The binder covers a mostly helical surface of leucine–tRNA ligase from Euteleostomi, where nonpolar side chains lie beside several acidic ones. The target sequence may represent a single domain of the enzyme.

Target: QASERVILHCAEYEDAVATLSIMLAPMAPHIASEIWKGLSHIPNKLCTHHRWDLDVLQQPWPTVDPEYLQQPDIVDMTVLINNKFCGKVGVPQQVARDAEVIRELVLQSKLGSEYLQGRTITKFFLSPRTALVNFLVQE

Starting design, an 83-residue minibinder: VFKKFYKYFKKIFKPYLSNLKEIMKSKKRKLKRKFRKRGNYEEAKIPLSYLNKLISLMMKILEKFFEIFFRRFREEERRERER

Predicted structure:
């Protein structure tokens, strides 16, 4: 089992925390500068596009990667069939609490085509808090 | 005067917060994809949990700063009336 320190040591997390500090700086510059100082002193920097030798207020304002502008937040929904884990299906966060939409999305997915197509669904349970859906089907 | 400034500042501050939320959503998606590509989906929950807590703390700091800033303007307006 990997330690949290190893898991947290990735470029994407480092970039996210650095980005937060940069965006905080116009409104709370002293707090942002202290956070940035802490970040800049962590050895083995993974993000190369930040100017770690300069203060937080000297960093360019971050932008949204165009690739990620067109994609909604995705929640990985755990799918059970007859109470048995079958796989996961990515669904937009906006509809993660909508049972009717979730049912249809799972049915149209590869998982649904493989395991649910042509079968009669007798009951359907959505647990939004745990991101879990359970299809009870006739064998 | 202060009511006008408050409305104007709110017009700037609300888009700033919205931009911050949008940028951080993009960073969270990138992080999720990294761990999904590695096949380590459950491990992504750890950095996302810390990041969500940091975002929540940052939003509280920013809203508190906004509140304190406008309290000062209210007090300045009251003092001017008492001259």
């Amino acid at each position: 089992q990997a330690s949290e320190r190893v898991i947290l040591h990735c470029a994407e997390y480092e970039d996210a925390v650095a980005t937060l500090s940069i965006m905080l700086a116009p409104m709370a510059p002293h707090i942002a500068s202290e956070i940035w100082k802490g970040l800049s002193h962590i050895p083995n920097k993974l993000c190369t596009h930040h100017r770690w030798d300069l203060d937080v207020l000297q960093q360019p304002w971050p932008t949204v990667d165009p690739e990620y502008l067109q994609q909604p937040d995705i929640v990985d929904m755990t799918v059970l069939i007859n109470n048995k884990f079958c796989g996961k299906v990515g669904v937009p966060q906006q509809v993660a609490r909508d049972a009717e939409v979730i049912r249809e999305l799972v049915l149209q997915s590869k998982l649904g085509s493989e395991y649910l197509q042509g079968r009669t669904i007798t009951k359907f349970f959505l647990s939004p808090r745990t991101a879990l859906v359970n299809f009870l089907v006739q064998e | 005067v202060f009511k006008k400034f408050y409305k104007y500042f709110k017009k700037i501050f609300k888009p700033y917060l919205s931009n911050l939320k949008e940028i951080m959503k993009s960073k969270k998606r990138k992080l999720k994809r990294k761990f999904r590509k590695r096949g380590n989906y459950e491990e992504a929950k750890i950095p996302l949990s810390y990041l969500n807590k940091l975002i929540s703390l940052m939003m509280k700091i920013l809203e508190k700063f906004f509140e304190i800033f406008f309290r000062r303007f209210r007090e300045e307006e009251r003092r001017e009336r008492e001259r």

All structures, and all judgments of whether binding rises, falls or holds, are computed rather than measured. Mutations always refer to the binder.

## Round 1: E42V

The binder's Glu42, in helix 2, only grazes the target's Lys88. The model says E42V greatly weakens the interface. The variant cannot be placed reliably on the target, and so slight an original contact does not explain the loss. The starting design stays.

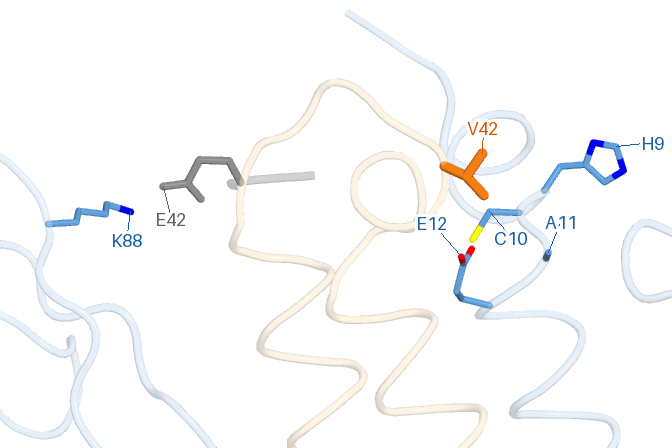
E42V laid onto the earlier design's pose near the target's Glu12 and Lys88, with the old side chain gray, the new one orange and target residues blue. In every panel, a dashed line is a polar contact in that particular model; the text counts only contacts that most of the models share.

## Round 2: S26A+R29N

In helix 1, Ser26 brushes the target's Val64, Asp65 and Tyr68, while Arg29 hydrogen-bonds to the Tyr68 backbone and lies against Pro72. With S26A+R29N, predicted binding improves, and both mutations are carried forward.

Ala26 rests on the target's Tyr68 and Leu69. Asn29 keeps the backbone hydrogen bond and contacts Tyr68 and Gln71. A nonpolar methyl and a shorter polar side chain may fit more closely around Tyr68, though neither mutation can be credited separately.

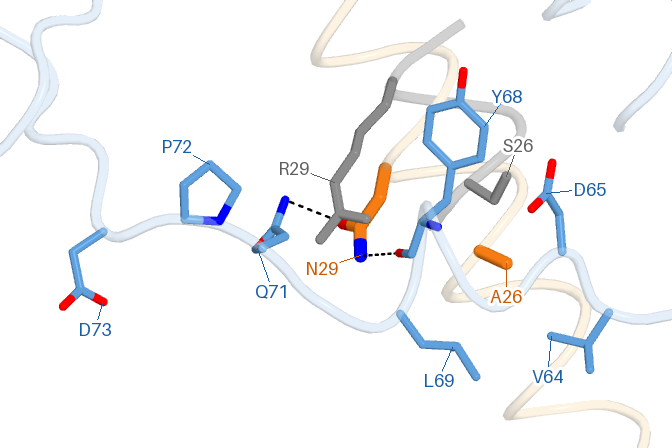
S26A+R29N with the target's Tyr68, Leu69, Gln71 and Pro72.

## Round 3: L31F

The binder's Leu31, in helix 1, sits against the target's Glu12 and Tyr13. L31F renders the binder less potent in the prediction and is dropped.

Phe31 additionally reaches the target's Ile7 and Cys10. However, the binder's Ile46 loses touch with Glu4 and Ile7, and its Tyr50 loses a hydrogen bond to Glu4. The larger ring may gain its contacts by displacing helix 2.

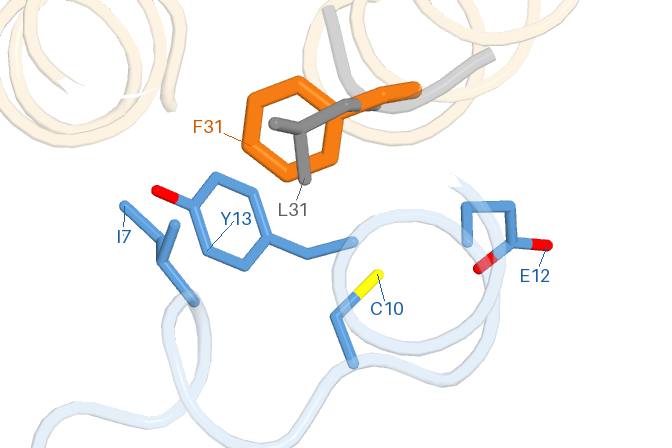
L31F with the target's Ile7, Cys10, Glu12 and Tyr13.

## Round 4: M24Y+R33M

Also in helix 1, Met24 contacts the target's Ala16, Leu20 and Met23, while Arg33 forms a salt bridge with Glu67 and leans on Tyr68. If we introduce M24Y+R33M, we expect much looser binding, so neither is kept.

Tyr24 touches only the target's Leu20. Met33 meets Tyr68 and Gln71 but has no charge to offer Glu67. A poorly fitting ring, the missing salt bridge or both could be responsible.

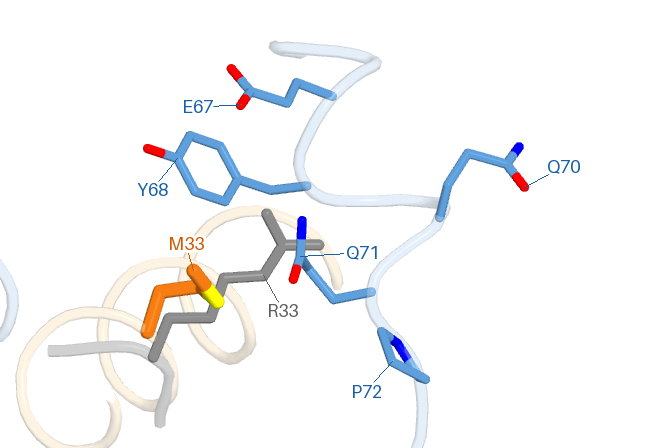
R33M with the target's Glu67, Tyr68 and Gln71.

## Round 5: Y16W

The binder's Tyr16, in helix 1, hydrogen-bonds to the backbone of the target's Met23 and lies against Met27 and Trp61. The Y16W variant's predicted affinity is higher, making it the best design so far.

Trp16 preserves those interactions and adds nonpolar contact with Met23. Its indole probably suits this methionine-rich patch because it offers a broader surface while still donating a hydrogen bond.

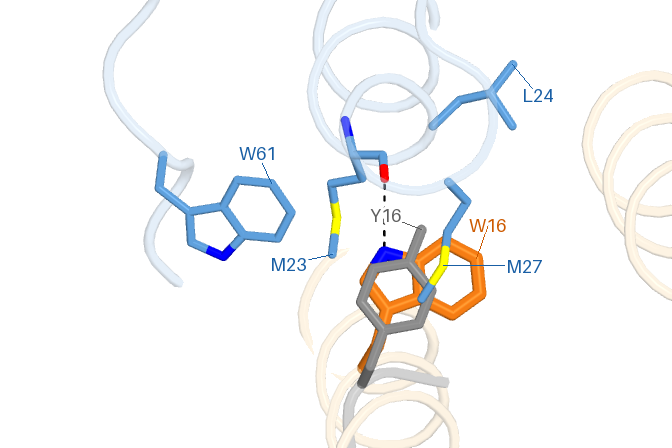
Y16W with the target's Met23, Leu24, Met27 and Trp61.

## Round 6: F35L+N40E

Phe35, in helix 1, covers the target's Ile7 and Cys10, and Asn40, in the binder's loop, hydrogen-bonds to the backbone of the target's Lys110. The model says F35L+N40E weakens the interface sharply, and the pair is rejected.

Leu35 only skims the target's Val6 and Cys10, and Glu40 finds no lasting partner. Farther away, the binder's Trp16 loses its hold on Met23. Reduced nonpolar coverage and lost hydrogen bonds could each contribute.

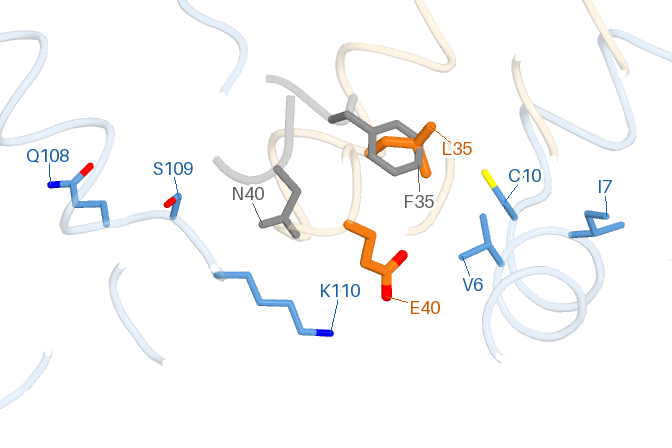
F35L+N40E with the target's Val6, Ile7, Cys10 and Lys110.

## Round 7: L20M+K32Y

In helix 1, the binder's Leu20 touches the target's Met23, and Lys32 has marginal contact with Gln71. With L20M+K32Y, computed binding deteriorates, so the pair is set aside.

Met20 extends to the target's Trp61, and Tyr32 meets Ile74. Meanwhile, the binder's Trp16 and Asn19 lose their contacts with Met23, including the Trp16 hydrogen bond. The longer methionine may crowd these neighbors, though this round cannot separate the mutations.

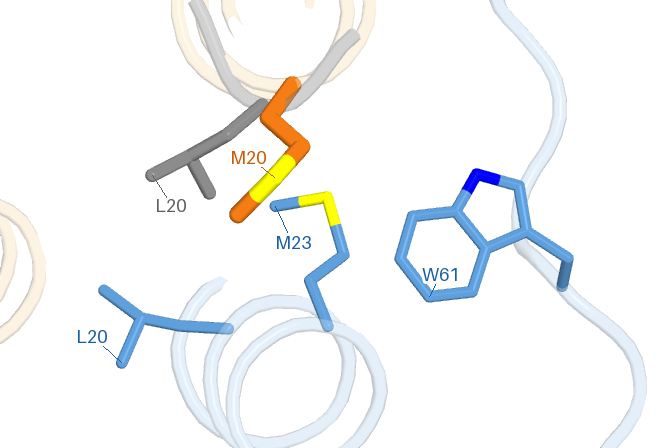
L20M with the target's Leu20, Met23 and Trp61.

## Round 8: K32Y

Here Lys32, with its light touch on the target's Gln71, changes alone. K32Y renders the binder about equally potent in the model and is not adopted.

Tyr32 again meets the target's Ile74, without evident benefit. This points to L20M as the likely liability in the previous round.

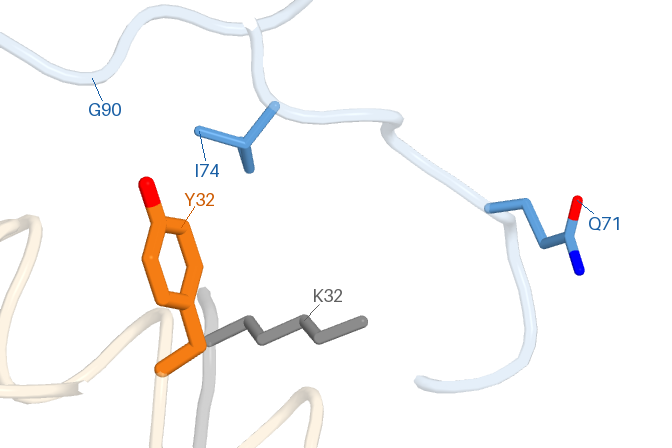
K32Y with the target's Gln71, Ile74 and Gly90.

## Round 9: L31A

This mutation shortens the binder's Leu31, which lies against the target's Glu12 and Tyr13. If we introduce L31A, the prediction is far looser binding, so leucine stays.

Ala31 touches Glu12 but falls short of Tyr13, and the binder's Asn19 loses its hydrogen bond to the target's Trp61. Together with L31F, this suggests a site sized for leucine, which alanine underfills and phenylalanine crowds.

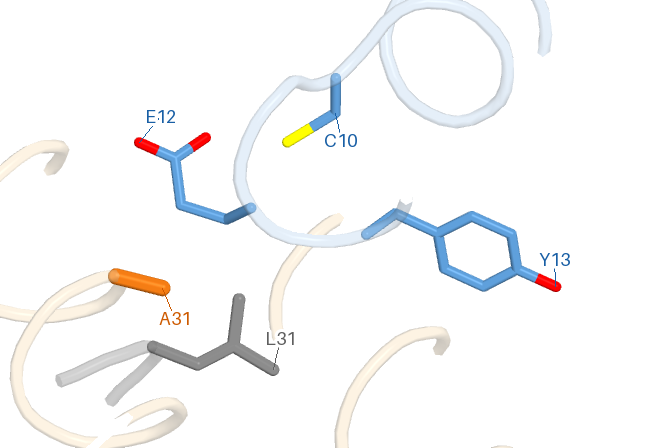
L31A with the target's Cys10, Glu12 and Tyr13.

## Round 10: Y41F+E43A

In helix 2, Tyr41 contacts the target's Ile74 and Gly90, and Glu43 contacts Ile7. The Y41F+E43A variant's computed affinity is about the same as that of the best design so far, which is retained.

Phe41 is left with only a glancing contact to the target's Asp76, while Ala43 still touches Ile7. The Tyr41 contacts therefore seem to contribute little.

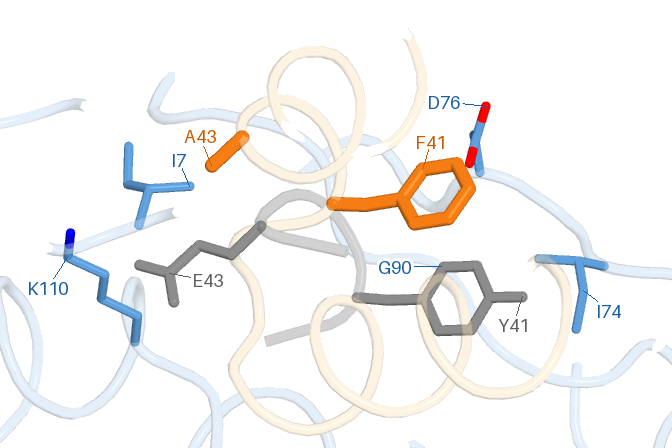
Y41F+E43A with the target's Ile7, Ile74, Asp76 and Gly90.

## Round 11: Y50N+N52R

The binder's Tyr50, in helix 2, hydrogen-bonds to the target's Glu4 and rests on Leu8 and Tyr13. Nearby Asn52 has no persistent target contact. The model says Y50N+N52R weakens the interface, and neither mutation is kept.

Asn50 retains only the Tyr13 contact, and Arg52 does not engage the target. The likelier cause is losing a ring that covers Leu8 and carries a hydroxyl out to Glu4, although an indirect effect of Arg52 remains possible.

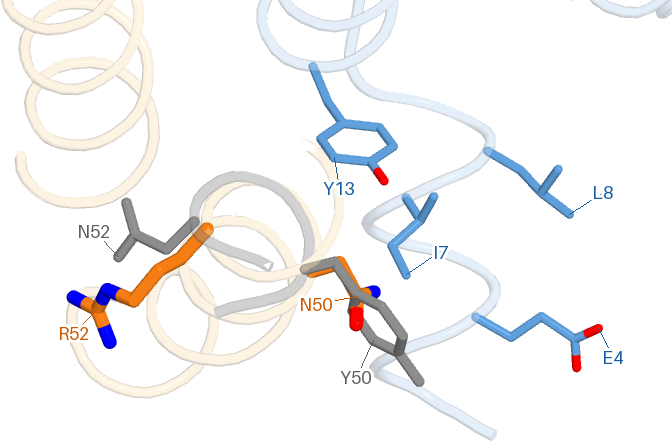
Y50N+N52R with the target's Glu4, Ile7, Leu8 and Tyr13.

## Round 12: N19E+F35L

In helix 1, Asn19 touches the target's Met23 and hydrogen-bonds to Trp61, while Phe35 covers Ile7 and Cys10. With N19E+F35L, predicted binding declines, and the pair is discarded.

Glu19 preserves the asparagine's interactions and also lies against Trp61. Leu35 disengages from the target, and the binder's Ile46 loses Ile7. The contacts suggest trouble at position 35, but the added charge at 19 cannot be cleared.

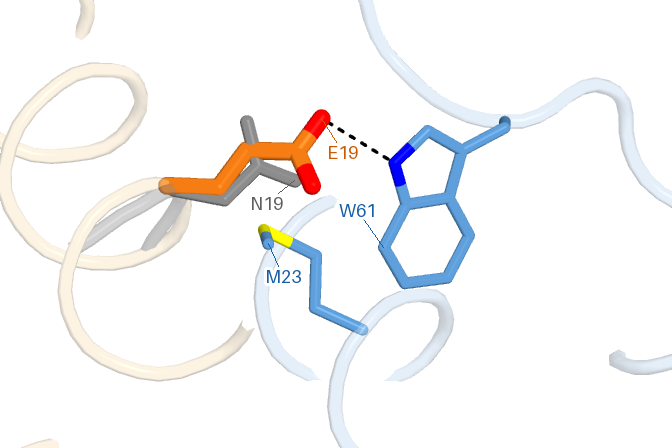
N19E with the target's Met23 and Trp61.

## Round 13: F35L+F66L

Phe35, over the target's Ile7 and Cys10, now changes along with Phe66, which brushes Met27 from helix 2. F35L+F66L renders the binder much less potent in the prediction and is not carried forward.

Leu35 scarcely reaches Ile7, Leu66 has no sustained target contact, and the binder's Ile46 again loses Ile7. Every pairing with F35L has lowered predicted binding, suggesting that this patch needs the larger ring, although F35L has not been tested alone.

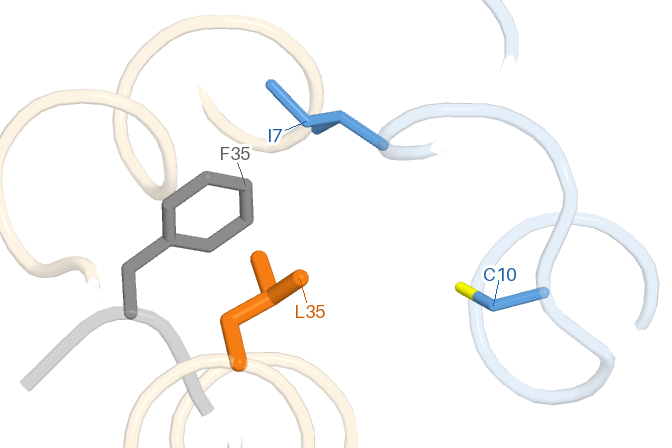
F35L with the target's Ile7 and Cys10.

## Round 14: R38E+E42P

Arg38, in helix 1, has no regular partner on the target, while Glu42 now lies against the target's Lys88. If we introduce R38E+E42P, we expect roughly steady binding, and the best design so far stands.

Neither new residue holds a target contact, so the Lys88 interaction appears dispensable. The steep predicted loss with E42V, made on the starting design, remains unexplained.

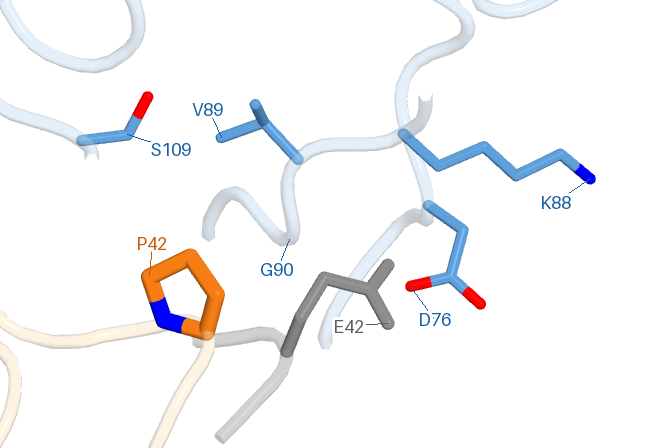
E42P with the target's Asp76, Lys88, Val89 and Gly90.

## Round 15: L31Q+L54F

The binder's Leu31 contacts the target's Glu12 and Tyr13, and Leu54, in helix 2, contacts Val17. The L31Q+L54F variant's modelled affinity is far lower, and both leucines stay.

No trustworthy binding arrangement emerges, so there are no new contacts to interpret. A polar amide may suit position 31 poorly, or a ring at 54 may be too bulky.

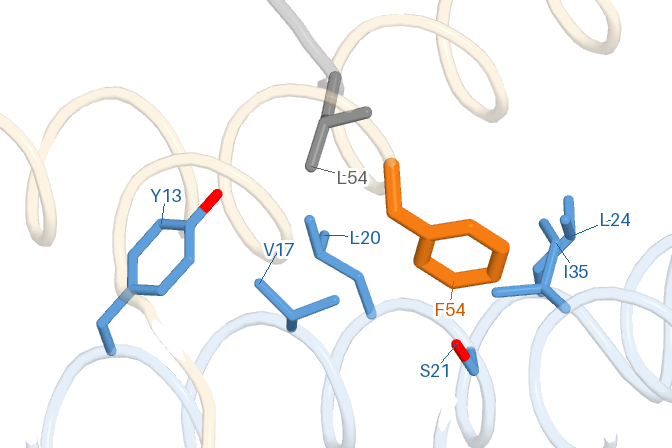
L54F laid onto the earlier design's pose, with the target's Tyr13, Val17, Leu20 and Leu24.

## Round 16: E43A

The binder's Glu43, beside the target's Ile7, now changes alone. The model says E43A leaves the interface essentially intact, and it is not adopted.

Ala43 still touches Ile7, as in round 10, suggesting that this nonpolar contact has no need of a carboxylate.

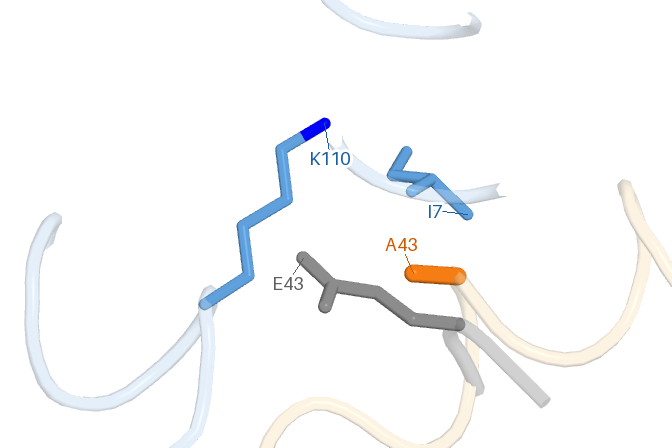
E43A with the target's Ile7 and Lys110.

## What this target wants

The best design overall comes from round 5 and carries Y16W+S26A+R29N. Its modelled interface is confident, and it is predicted to bind far better than the starting design.

Final design: VFKKFYKYFKKIFKPWLSNLKEIMKAKKNKLKRKFRKRGNYEEAKIPLSYLNKLISLMMKILEKFFEIFFRRFREEERRERER

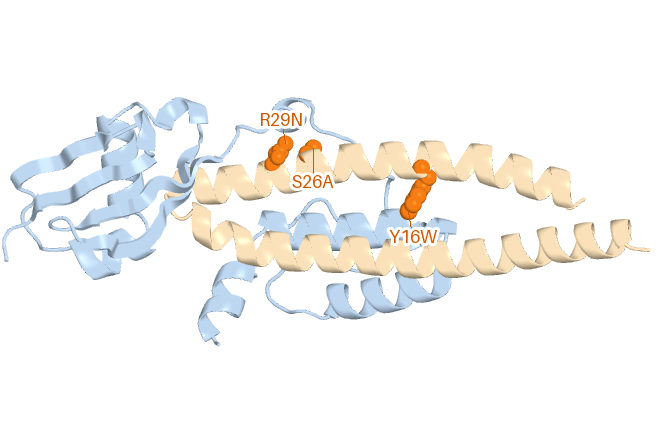
The final complex, with the target pale blue, the binder pale orange and the Y16W+S26A+R29N side chains as orange spheres.

The predictions favor a large aromatic hydrogen-bond donor at binder position 16, against the target's Met23, Met27 and Trp61, with leucine beside it at 20. They favor Ala26 and Asn29 together around the target's Tyr68, and leucine at 31 against Tyr13.

Paired mutations support, less directly, keeping the binder's Phe35 over Ile7 and Cys10, Tyr50 by Glu4 and Leu8, Met24 on the nonpolar helical face and Arg33 opposite Glu67. The binder's Lys27 and Lys34 form salt bridges with Asp15 and Glu12, and its Leu51, Ile55, Met58 and Leu62 cover the nonpolar stretch from Ala16 to Met27, but these positions are untested.

Binder positions 32, 38, 41 and 43 tolerate the substitutions tried without predicted gain, while 42 gives mixed results. The predictions argue against resizing Leu31, shrinking the rings at 35 and 50, or adding contacts that dislodge Trp16 or Tyr50 from their hydrogen bonds.